# Mutating a nanobody against an ArnR1-like winged helix domain

The chemical problem at this site was how to fit antibody loops onto a mixed surface of helix and loop, where greasy side chains lay among glycines, hydroxyl groups and an exposed carboxylate. Burying the greasy parts releases water favorably, but burying a polar group costs energy unless it finds a partner.

The target was an ArnR1-like winged helix-turn-helix domain-containing protein: MALSKTQTKRLGGILTLMFGDDIPSDLLTTLITDGYIKVNGQKYDLTEKGLDEKNRLCTLAGLNIMYSSEKKETLK

The binder began as this 122-residue nanobody: QVQLQESGGGLVQAGGSLRLSCAVSGSSVNPDFMGWYRQAPGKQREFVASIVFDIFIFYRDSVKGRFTISRDNAKNTVYLQMNSLKPEDTAVYYCNAKIGIDLVRGNIADYWGQGTQVTVSS

Here is the predicted structure of the unmutated complex.
Amino acid sequence: MALSKTQTKRLGGILTLMFGDDIPSDLLTTLITDGYIKVNGQKYDLTEKGLDEKNRLCTLAGLNIMYSSEKKETLK
Amino acid sequence: QVQLQESGGGLVQAGGSLRLSCAVSGSSVNPDFMGWYRQAPGKQREFVASIVFDIFIFYRDSVKGRFTISRDNAKNTVYLQMNSLKPEDTAVYYCNAKIGIDLVRGNIADYWGQGTQVTVSS
């Protein structure tokens, strides 16, 4: 894996939140403070920065996170 | 149809160990997310451990260092090795699996097992 320890925690945290599961509170705070995640009521949403970072880190790690049984649609 | 079956629960003395298993059937692919949750009587279900895309592993602080989540993709099975068990670990343990149908849009298939009882006596 080509990610640093910090990048690994960041990507894993973002992906786990995308699944709607909990992450350690200090990591959550860091993701919010750094602008990757925003609070939306009692939920967390990825910001545009957060989505871009997820895509960048997945590319660096060689991961295809679009593991969907549905066909992907290429928009650009 | 995806089904999860937990096994390995039981009664154990404090300080002892148990290994929980969760077999996934009815899926030709390994789920993207596998996790363990637990619920004691009168309490809310709480997160214990997760493994995401076979790479990212998280633990609840109170079990870190004592519990280990692992996965055998050939058997489509996830394990929770529980060491140094304490009475406070007593709960029904649930296996959870998630498949991201469209993770960017939040379309997730979410599956739960029926649970296995873990009882730690003092």
């Amino acid at each position: 894996m080509a990610l640093s320890k910090t990048q690994t925690k960041r990507l894993g945290g973002i992906l786990t939140l995308m699944f709607g599961d909990d992450i350690p509170s200090d990591l959550l705070t860091t993701l919010i403070t750094d602008g990757y995640i925003k609070v939306n009521g009692q939920k967390y949403d990825l910001t545009e920065k957060g989505l871009d970072e997820k895509n960048r880190l997945c590319t660096l790690a060689g991961l295809n996170i679009m593991y969907s049984s549905e066909k992907k649609e290429t928009l650009k | 149809q995806v089904q999860l079956q937990e096994s390995g629960g039981g009664l154990v003395q404090a300080g002892g160990s148990l290994r929980l298993s969760c077999a996934v059937s009815g899926s030709s692919v390994n789920p993207d997310f596998m996790g363990w949750y637990r619920q004691a009587p009168g309490k809310q279900r709480e997160f214990v451990a997760s493994i995401v895309f076979d790479i990212f592993i998280f633990y609840r602080d109170s079990v870190k260092g004592r519990f280990t989540i692992s996965r055998d993709n050939a058997k489509n099975t996830v394990y929770l090795q529980m060491n140094s068990l304490k009475p406070e670990d007593t709960a029904v343990y649930y296996c959870n699996a998630k498949i991201g149908i469209d993770l960017v849009r939040g379309n997730i298939a979410d599956y739960w097992g029926q649970g296995t009882q873990v009882t730690v006596s003092s």

Every structure and binding effect here was a computational prediction, not a measurement. Residues are numbered sequentially along each chain, without an antibody numbering scheme. Each round mutated the baseline, meaning the best binder up to that point.

## Round 1: F58H

The starting nanobody had no reliable docked position, so F58, in its CDR2, had no contacts to assign. Under F58H, predicted affinity for the target went down. The variant did not dock convincingly either, leaving no structural explanation, and the starting sequence remained the baseline.

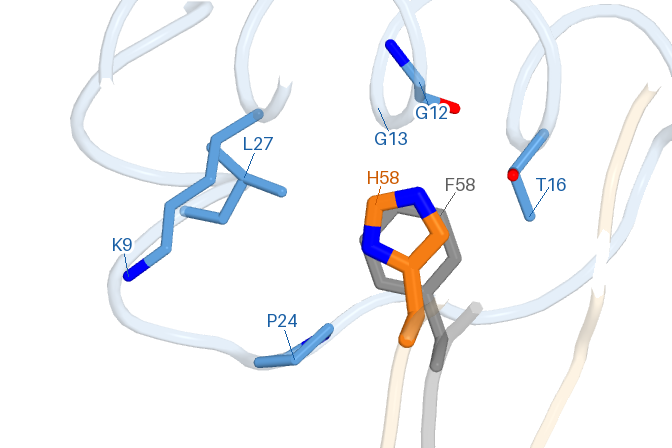
F58H near target G12, G13, P24 and L27; in the close-ups, old side chains are gray, new ones orange and target residues blue. Dashes in these pictures mark polar contacts in a single prediction; the text counts only contacts that most of the models share.

## Round 2: F33K + A109P

Binder F33 sat in CDR1 and A109 in CDR3, both still without defined contacts. The binder carrying F33K + A109P was predicted to outperform the baseline, and replaced it.

A credible complex now appeared, with K33 lying against target D21 and forming a salt bridge. P109 made no lasting contact. The charge pair plausibly helped locate the binder, although proline may also have stiffened CDR3, and the two effects were not separated.

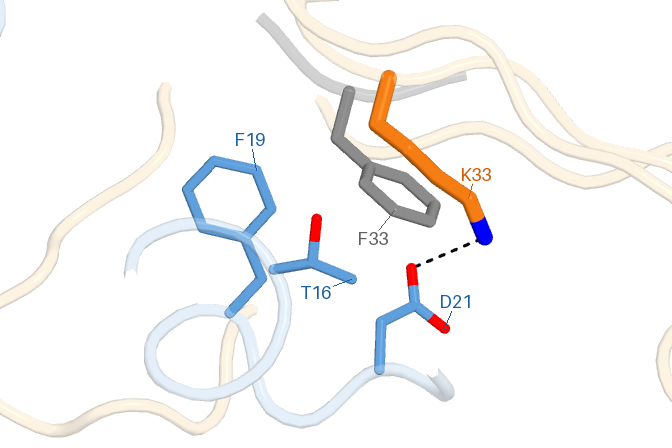
F33K with target T16, F19 and D21.

## Round 3: K33Y + V52I + I108P

Binder K33 paired with target D21, while V52 in CDR2 rested on target F19 and I108 in CDR3 grazed it. Swapping in K33Y + V52I + I108P left a weaker predicted binder, which was dropped. Its placement was uncertain. Tyrosine could not supply the salt bridge, an obvious suspect, but any of the three might have contributed.

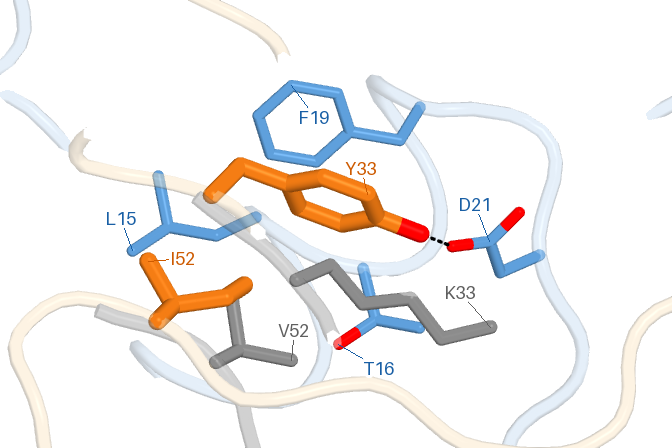
V52I and K33Y with target L15, T16, F19 and D21.

## Round 4: F56Y

Binder F56, in CDR2, nestled among target T8, L11, G12, L15 and L63. Under F56Y, predicted affinity fell sharply, and phenylalanine stayed.

One added hydroxyl was enough to abolish reliable docking. I inferred a snug, largely nonpolar pocket, with either no room for that oxygen or no hydrogen-bond partner to repay its lost water.

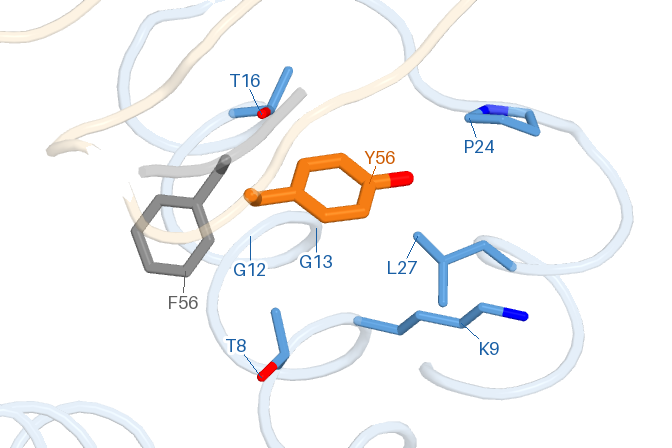
F56Y with target T8, K9, G12, G13 and neighboring residues.

## Round 5: I55V + F58L + D102R + G106D

In the binder's CDR2, I55 touched target M1 and L63, and F58 covered target G12, G13, P24 and L27. In CDR3, D102 brushed target S68, and G106 brushed target M18 and F19. The quadruple mutant was predicted to underperform the baseline and was set aside.

No dependable complex emerged. Two hydrophobic side chains had shrunk while CDR3's charges were rearranged, so the cause could not be pinned down.

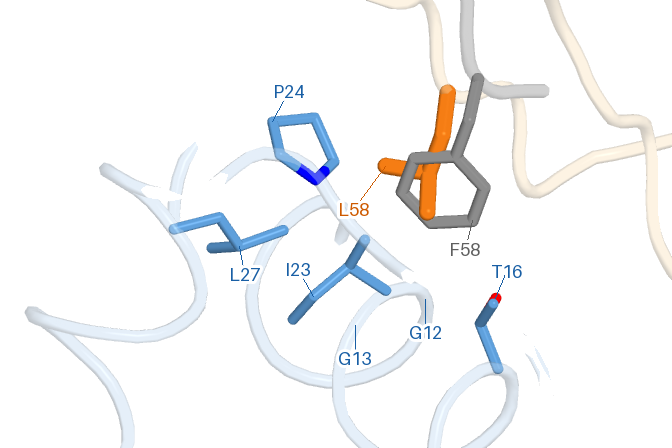
F58L with target G12, G13, P24 and L27.

## Round 6: K33Y

Here the binder's K33, the partner of target D21, was changed alone. Swapping in K33Y weakened predicted binding, so lysine was kept.

The model again failed to settle on a position. This mutation was therefore harmful without its round 3 companions, probably because a neutral ring could not replace a flexible cation beside the carboxylate.

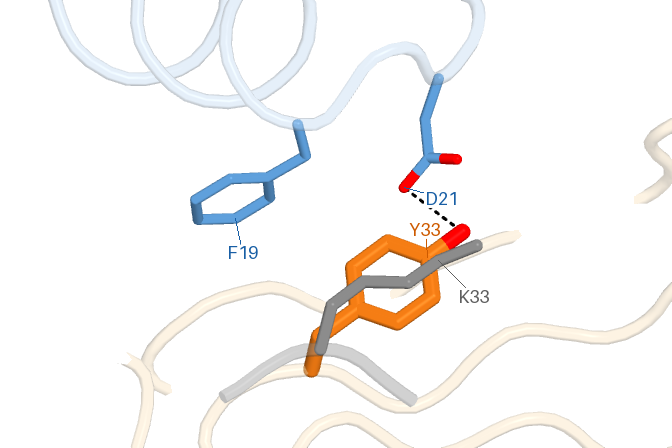
K33Y with target F19 and D21.

## Round 7: D32I + K33Q + F56R + N107R

Binder D32 in CDR1 and N107 in CDR3 had no persistent contacts, whereas K33 paired with target D21 and F56 filled the pocket by target L11, L15 and L63. Under these four mutations, predicted affinity dropped steeply, and none was retained.

The variant had no trustworthy placement. Neutralizing position 33 and putting a charge into a greasy pocket were both likely costs.

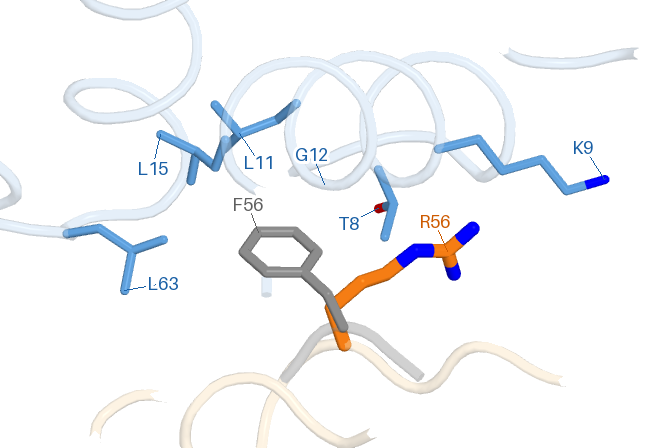
F56R, with the variant superposed on the baseline's pose, among target T8, L11, G12, L15 and L63.

## Round 8: K33F + V52T + V104G

Binder K33 bridged to target D21, V52 lay on target F19, and V104 in CDR3 just reached target S68. The binder carrying K33F + V52T + V104G bound less well than the baseline in the prediction and was discarded.

Docking was again ambiguous. That fitted a need for the lysine, though a more polar residue 52 or a floppier CDR3 could also have mattered.

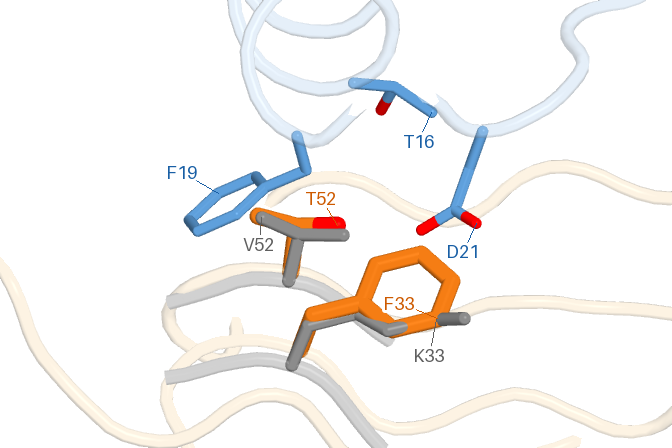
K33F and V52T with target T16, F19 and D21.

## Round 9: D32T + V52I + I57T + G100S

Of these binder residues, only V52 had a steady contact, with target F19; D32, I57 in CDR2 and G100 in CDR3 had none. Swapping in all four gave a stronger predicted binder, the new baseline.

The binder shifted on the target. T32 now rested on target F19, and I52 reached target L15 as well as F19, while T57 and S100 stayed clear. Binder F53 moved from target F19 to L63; binder K98 stopped packing on target D21, and binder L103 left target F19. Isoleucine's extra carbon and the removal of an acid near F19 may have improved the fit, but no mutation was isolated.

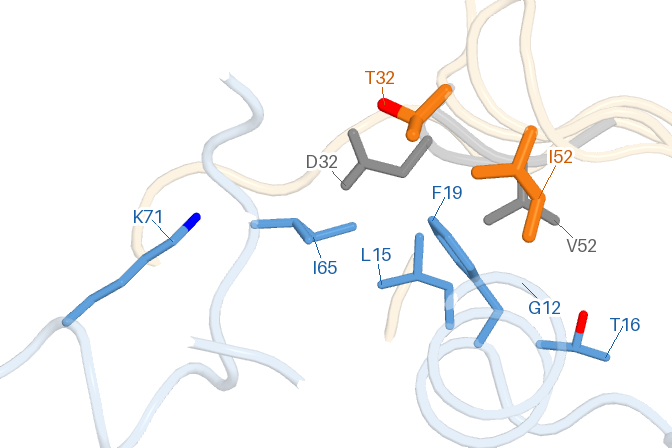
V52I and D32T with target L15, T16, F19 and I65.

## Round 10: L103E

Binder L103, in CDR3, now lacked any stable contact. Under L103E, predicted affinity rose, and the glutamate was carried forward.

E103 lay along target Y67 and hydrogen-bonded to target S69, while binder I101 gained packing against target M18, M66 and Y67. A polar attachment at the edge of the site seemed to have helped seat the neighboring hydrophobic residue.

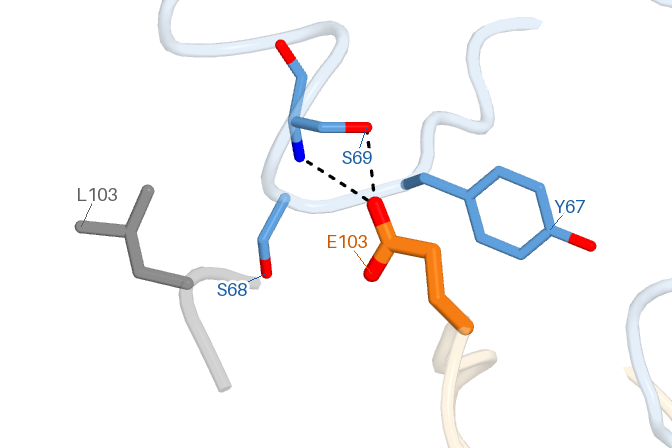
L103E, with the earlier binder superposed on the variant's pose, beside target Y67, S68 and S69.

## Round 11: F53L + F56A + F58L

These were three of the binder's CDR2 rings: F53 on target L63 and I65, F56 in its pocket, now including target L3, and F58 on target G12, P24 and L27. The triple mutant was predicted to fall far short of the baseline and was rejected.

Both leucines kept the partners of the rings they replaced, but A56 only skimmed target T8 and G12, making the emptied pocket the likeliest cause. Binder K98 also lost a hydrogen bond to the target's F19 backbone, binder I101 left target M66, and binder D61 came close to the like-charged target D26.

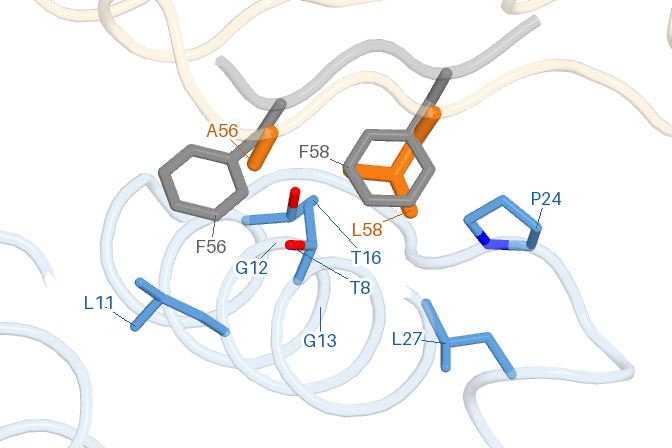
F58L and F56A with target T8, L11, G12, P24 and L27.

## Round 12: K33H + E103S

Binder K33 lay against target F19 and D21, keeping its salt bridge, and E103 engaged target Y67 and S69. Swapping in K33H + E103S left a much weaker predicted binder, so the baseline stood.

H33 still touched F19 but offered D21 only a hydrogen bond, and S103 scarcely reached target Y67 and S68. The binder's K98 hydrogen bond and I101 contact with target M66 disappeared again. Binder Y37 found target D21, and binder I52 and F58 found target T16, but these apparently could not make up for the losses.

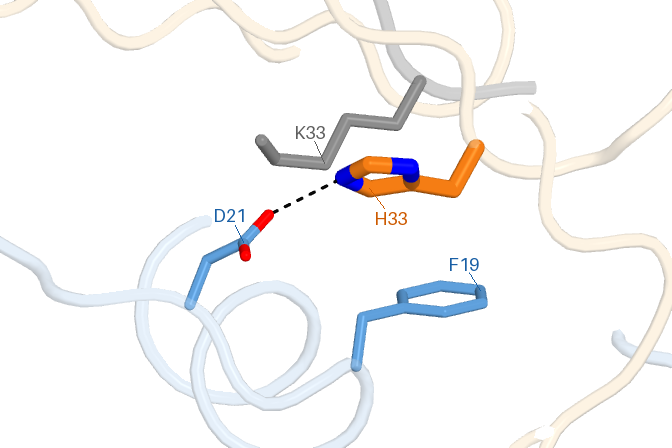
K33H with target F19 and D21.

## Round 13: I108P

Binder I108 now rested on target F19. Under I108P, predicted affinity fell substantially, and isoleucine stayed.

Proline still touched F19, but contacts shifted elsewhere. Binder K33 stopped packing against target D21 and binder I101 left target M66, while binder F53, I99 and S100 picked up target N64, L75 and M66, respectively. Proline's backbone restraint may have reshaped this version of CDR3 unfavorably; the contacts alone did not explain so large a loss.

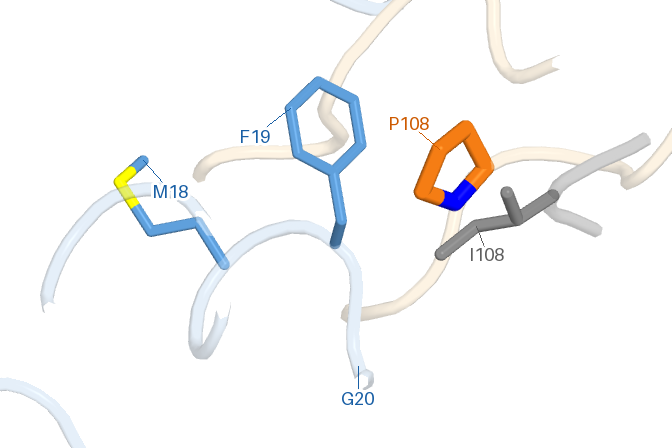
I108P with target M18, F19 and G20.

## Round 14: T32D + K33Y + F58Y + E103L

Binder T32 touched target F19, K33 held target F19 and D21, F58 covered target G12, P24 and L27, and E103 met target Y67 and S69. The binder carrying all four mutations was predicted to underperform the baseline badly and went no further.

It could not be placed with confidence. K33Y had already hurt on its own, so little could be concluded about the other three.

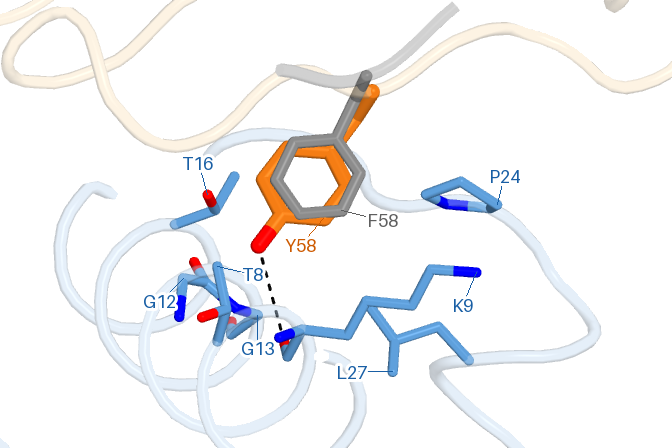
F58Y with target G12, G13, P24 and L27.

## Round 15: F56E

Binder F56 remained surrounded by target L3, T8, L11, G12, L15 and L63. Swapping in F56E made for a far weaker predicted binder, and it was not kept.

No clear binding mode survived. Glutamate removed the ring and asked leucines to accommodate a charge, which supported the picture of a close-fitting hydrophobic pocket.

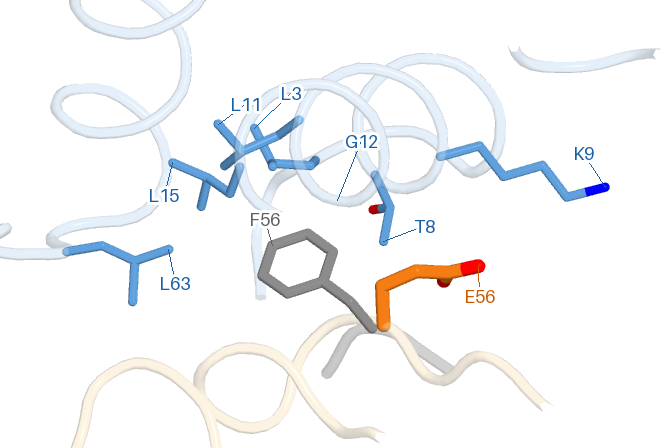
F56E among target L3, T8, L11, G12, L15 and L63.

## Round 16: F56S + F58Y + I101R

Binder F56 and F58 occupied their usual patches around target G12, and I101 lay against target M18, F19, I65, M66 and Y67. Under F56S + F58Y + I101R, predicted affinity plunged, leaving the baseline unchanged.

Docking was unreliable. All three mutations brought polar groups to mostly nonpolar surfaces, and the history of position 56 suggested that serine there could explain much of the loss.

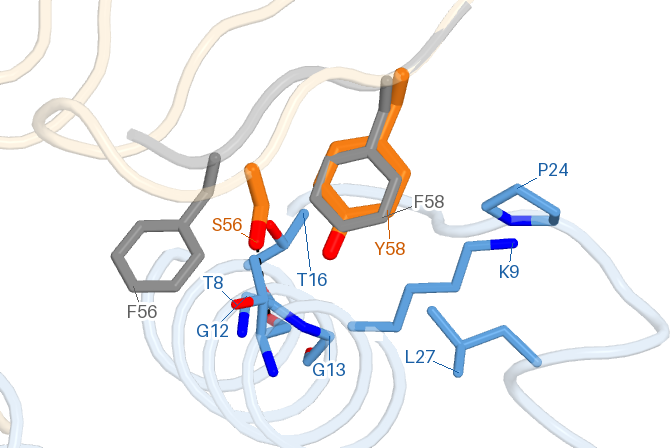
F58Y and F56S with target T8, G12, P24 and L27.

## Round 17: I108L

Binder I108 still leaned on target F19. The binder carrying its isomer, leucine, was predicted to bind less well than the baseline and was dropped.

L108 made no consistent contact, although binder E103 gained a hydrogen bond to the target's S68 backbone. Moving the side-chain branch apparently cost the fit to F19, suggesting that shape mattered here beyond greasiness.

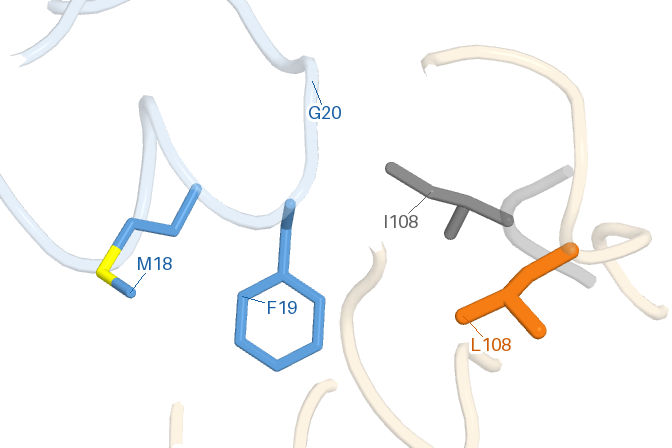
I108L with target M18, F19 and G20.

## Round 18: I99R + E103L + I108P

In the binder's CDR3, I99 grazed target F19, E103 engaged target Y67 and S69, and I108 rested on F19. Swapping in I99R + E103L + I108P gave a stronger predicted binder, which became the baseline.

R99 still barely reached F19, and P108 kept its contact there. L103, however, now lay against target M18, F19, I65, M66 and Y67, and its main chain hydrogen-bonded to target S68, including a backbone-to-backbone bond. Binder I101 gave up target M18 and F19, binder S100 gained target I65, and binder K33 stopped packing on target D21 while keeping the salt bridge.

Since I108P alone had hurt, and leucine at 103 had previously lost to glutamate, I inferred that the combination favored a different CDR3 arrangement, with L103 taking over from I101. No single mutation could be credited.

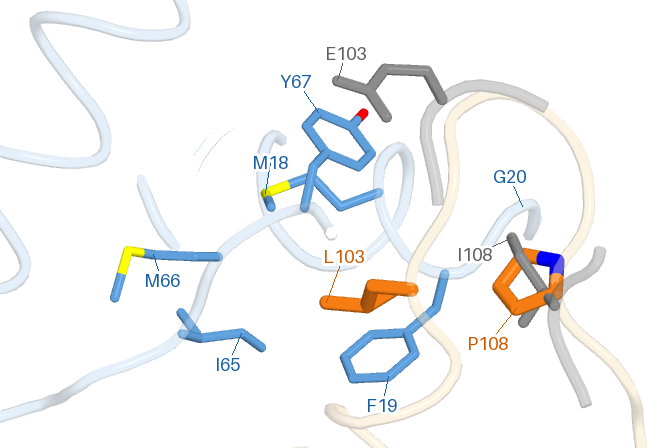
E103L and I108P, with the earlier binder superposed on the variant's pose, beside target M18, F19, I65, M66 and Y67.

## The resulting nanobody

The best design overall came from round 18: QVQLQESGGGLVQAGGSLRLSCAVSGSSVNPTKMGWYRQAPGKQREFVASIIFDIFTFYRDSVKGRFTISRDNAKNTVYLQMNSLKPEDTAVYYCNAKRSIDLVRGNPPDYWGQGTQVTVSS

It carried D32T + F33K + V52I + I57T + I99R + G100S + I108P + A109P, with position 103 back at its original leucine. Its predicted binding was far better than the start's, and its interface was modelled with confidence.

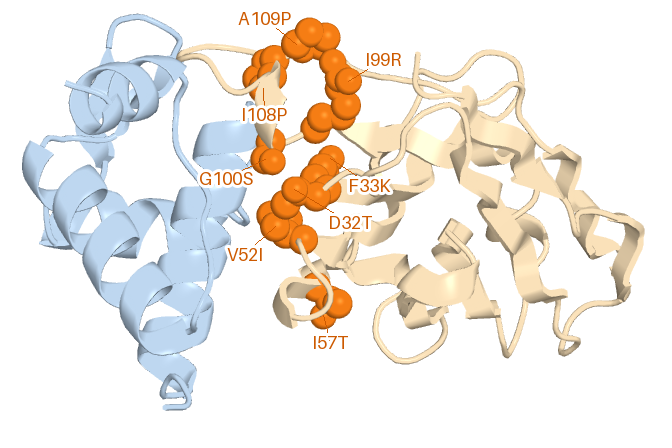
The final complex, with the target pale blue, the binder pale orange and side chains that differ from the start as orange spheres.

## What this target wants from a binder

The predictions favored a hydrophobic CDR2, above all phenylalanine at binder position 56, among target T8, L11, G12, L15 and L63. Every variant that replaced it fared far worse, even with tyrosine. Binder I52, F53 and I55 extended that packing across target L15, F19, L63 and I65, and binder F58 covered target G12, P24 and L27.

They also favored positive charge beside target D21, supplied by binder K33 and K98, the latter also hydrogen-bonding to the target's F19 backbone. The F19 ring was surrounded by binder side chains including T32, I52, L103 and P108.

In CDR3, they favored a branched hydrophobic residue against target M18, F19 and I65 to Y67, first I101 and finally L103. Hydrogen bonds secured the rim, from the binder's L103 backbone to target S68 and from binder R105 to the target's L46 backbone.

The changes they disfavored were a smaller, polar or charged residue at binder position 56, loss of the lysine at 33, and leucine at 108. Choices at 103 and 108 depended on the rest of CDR3, so neither should be assumed to transfer to another loop.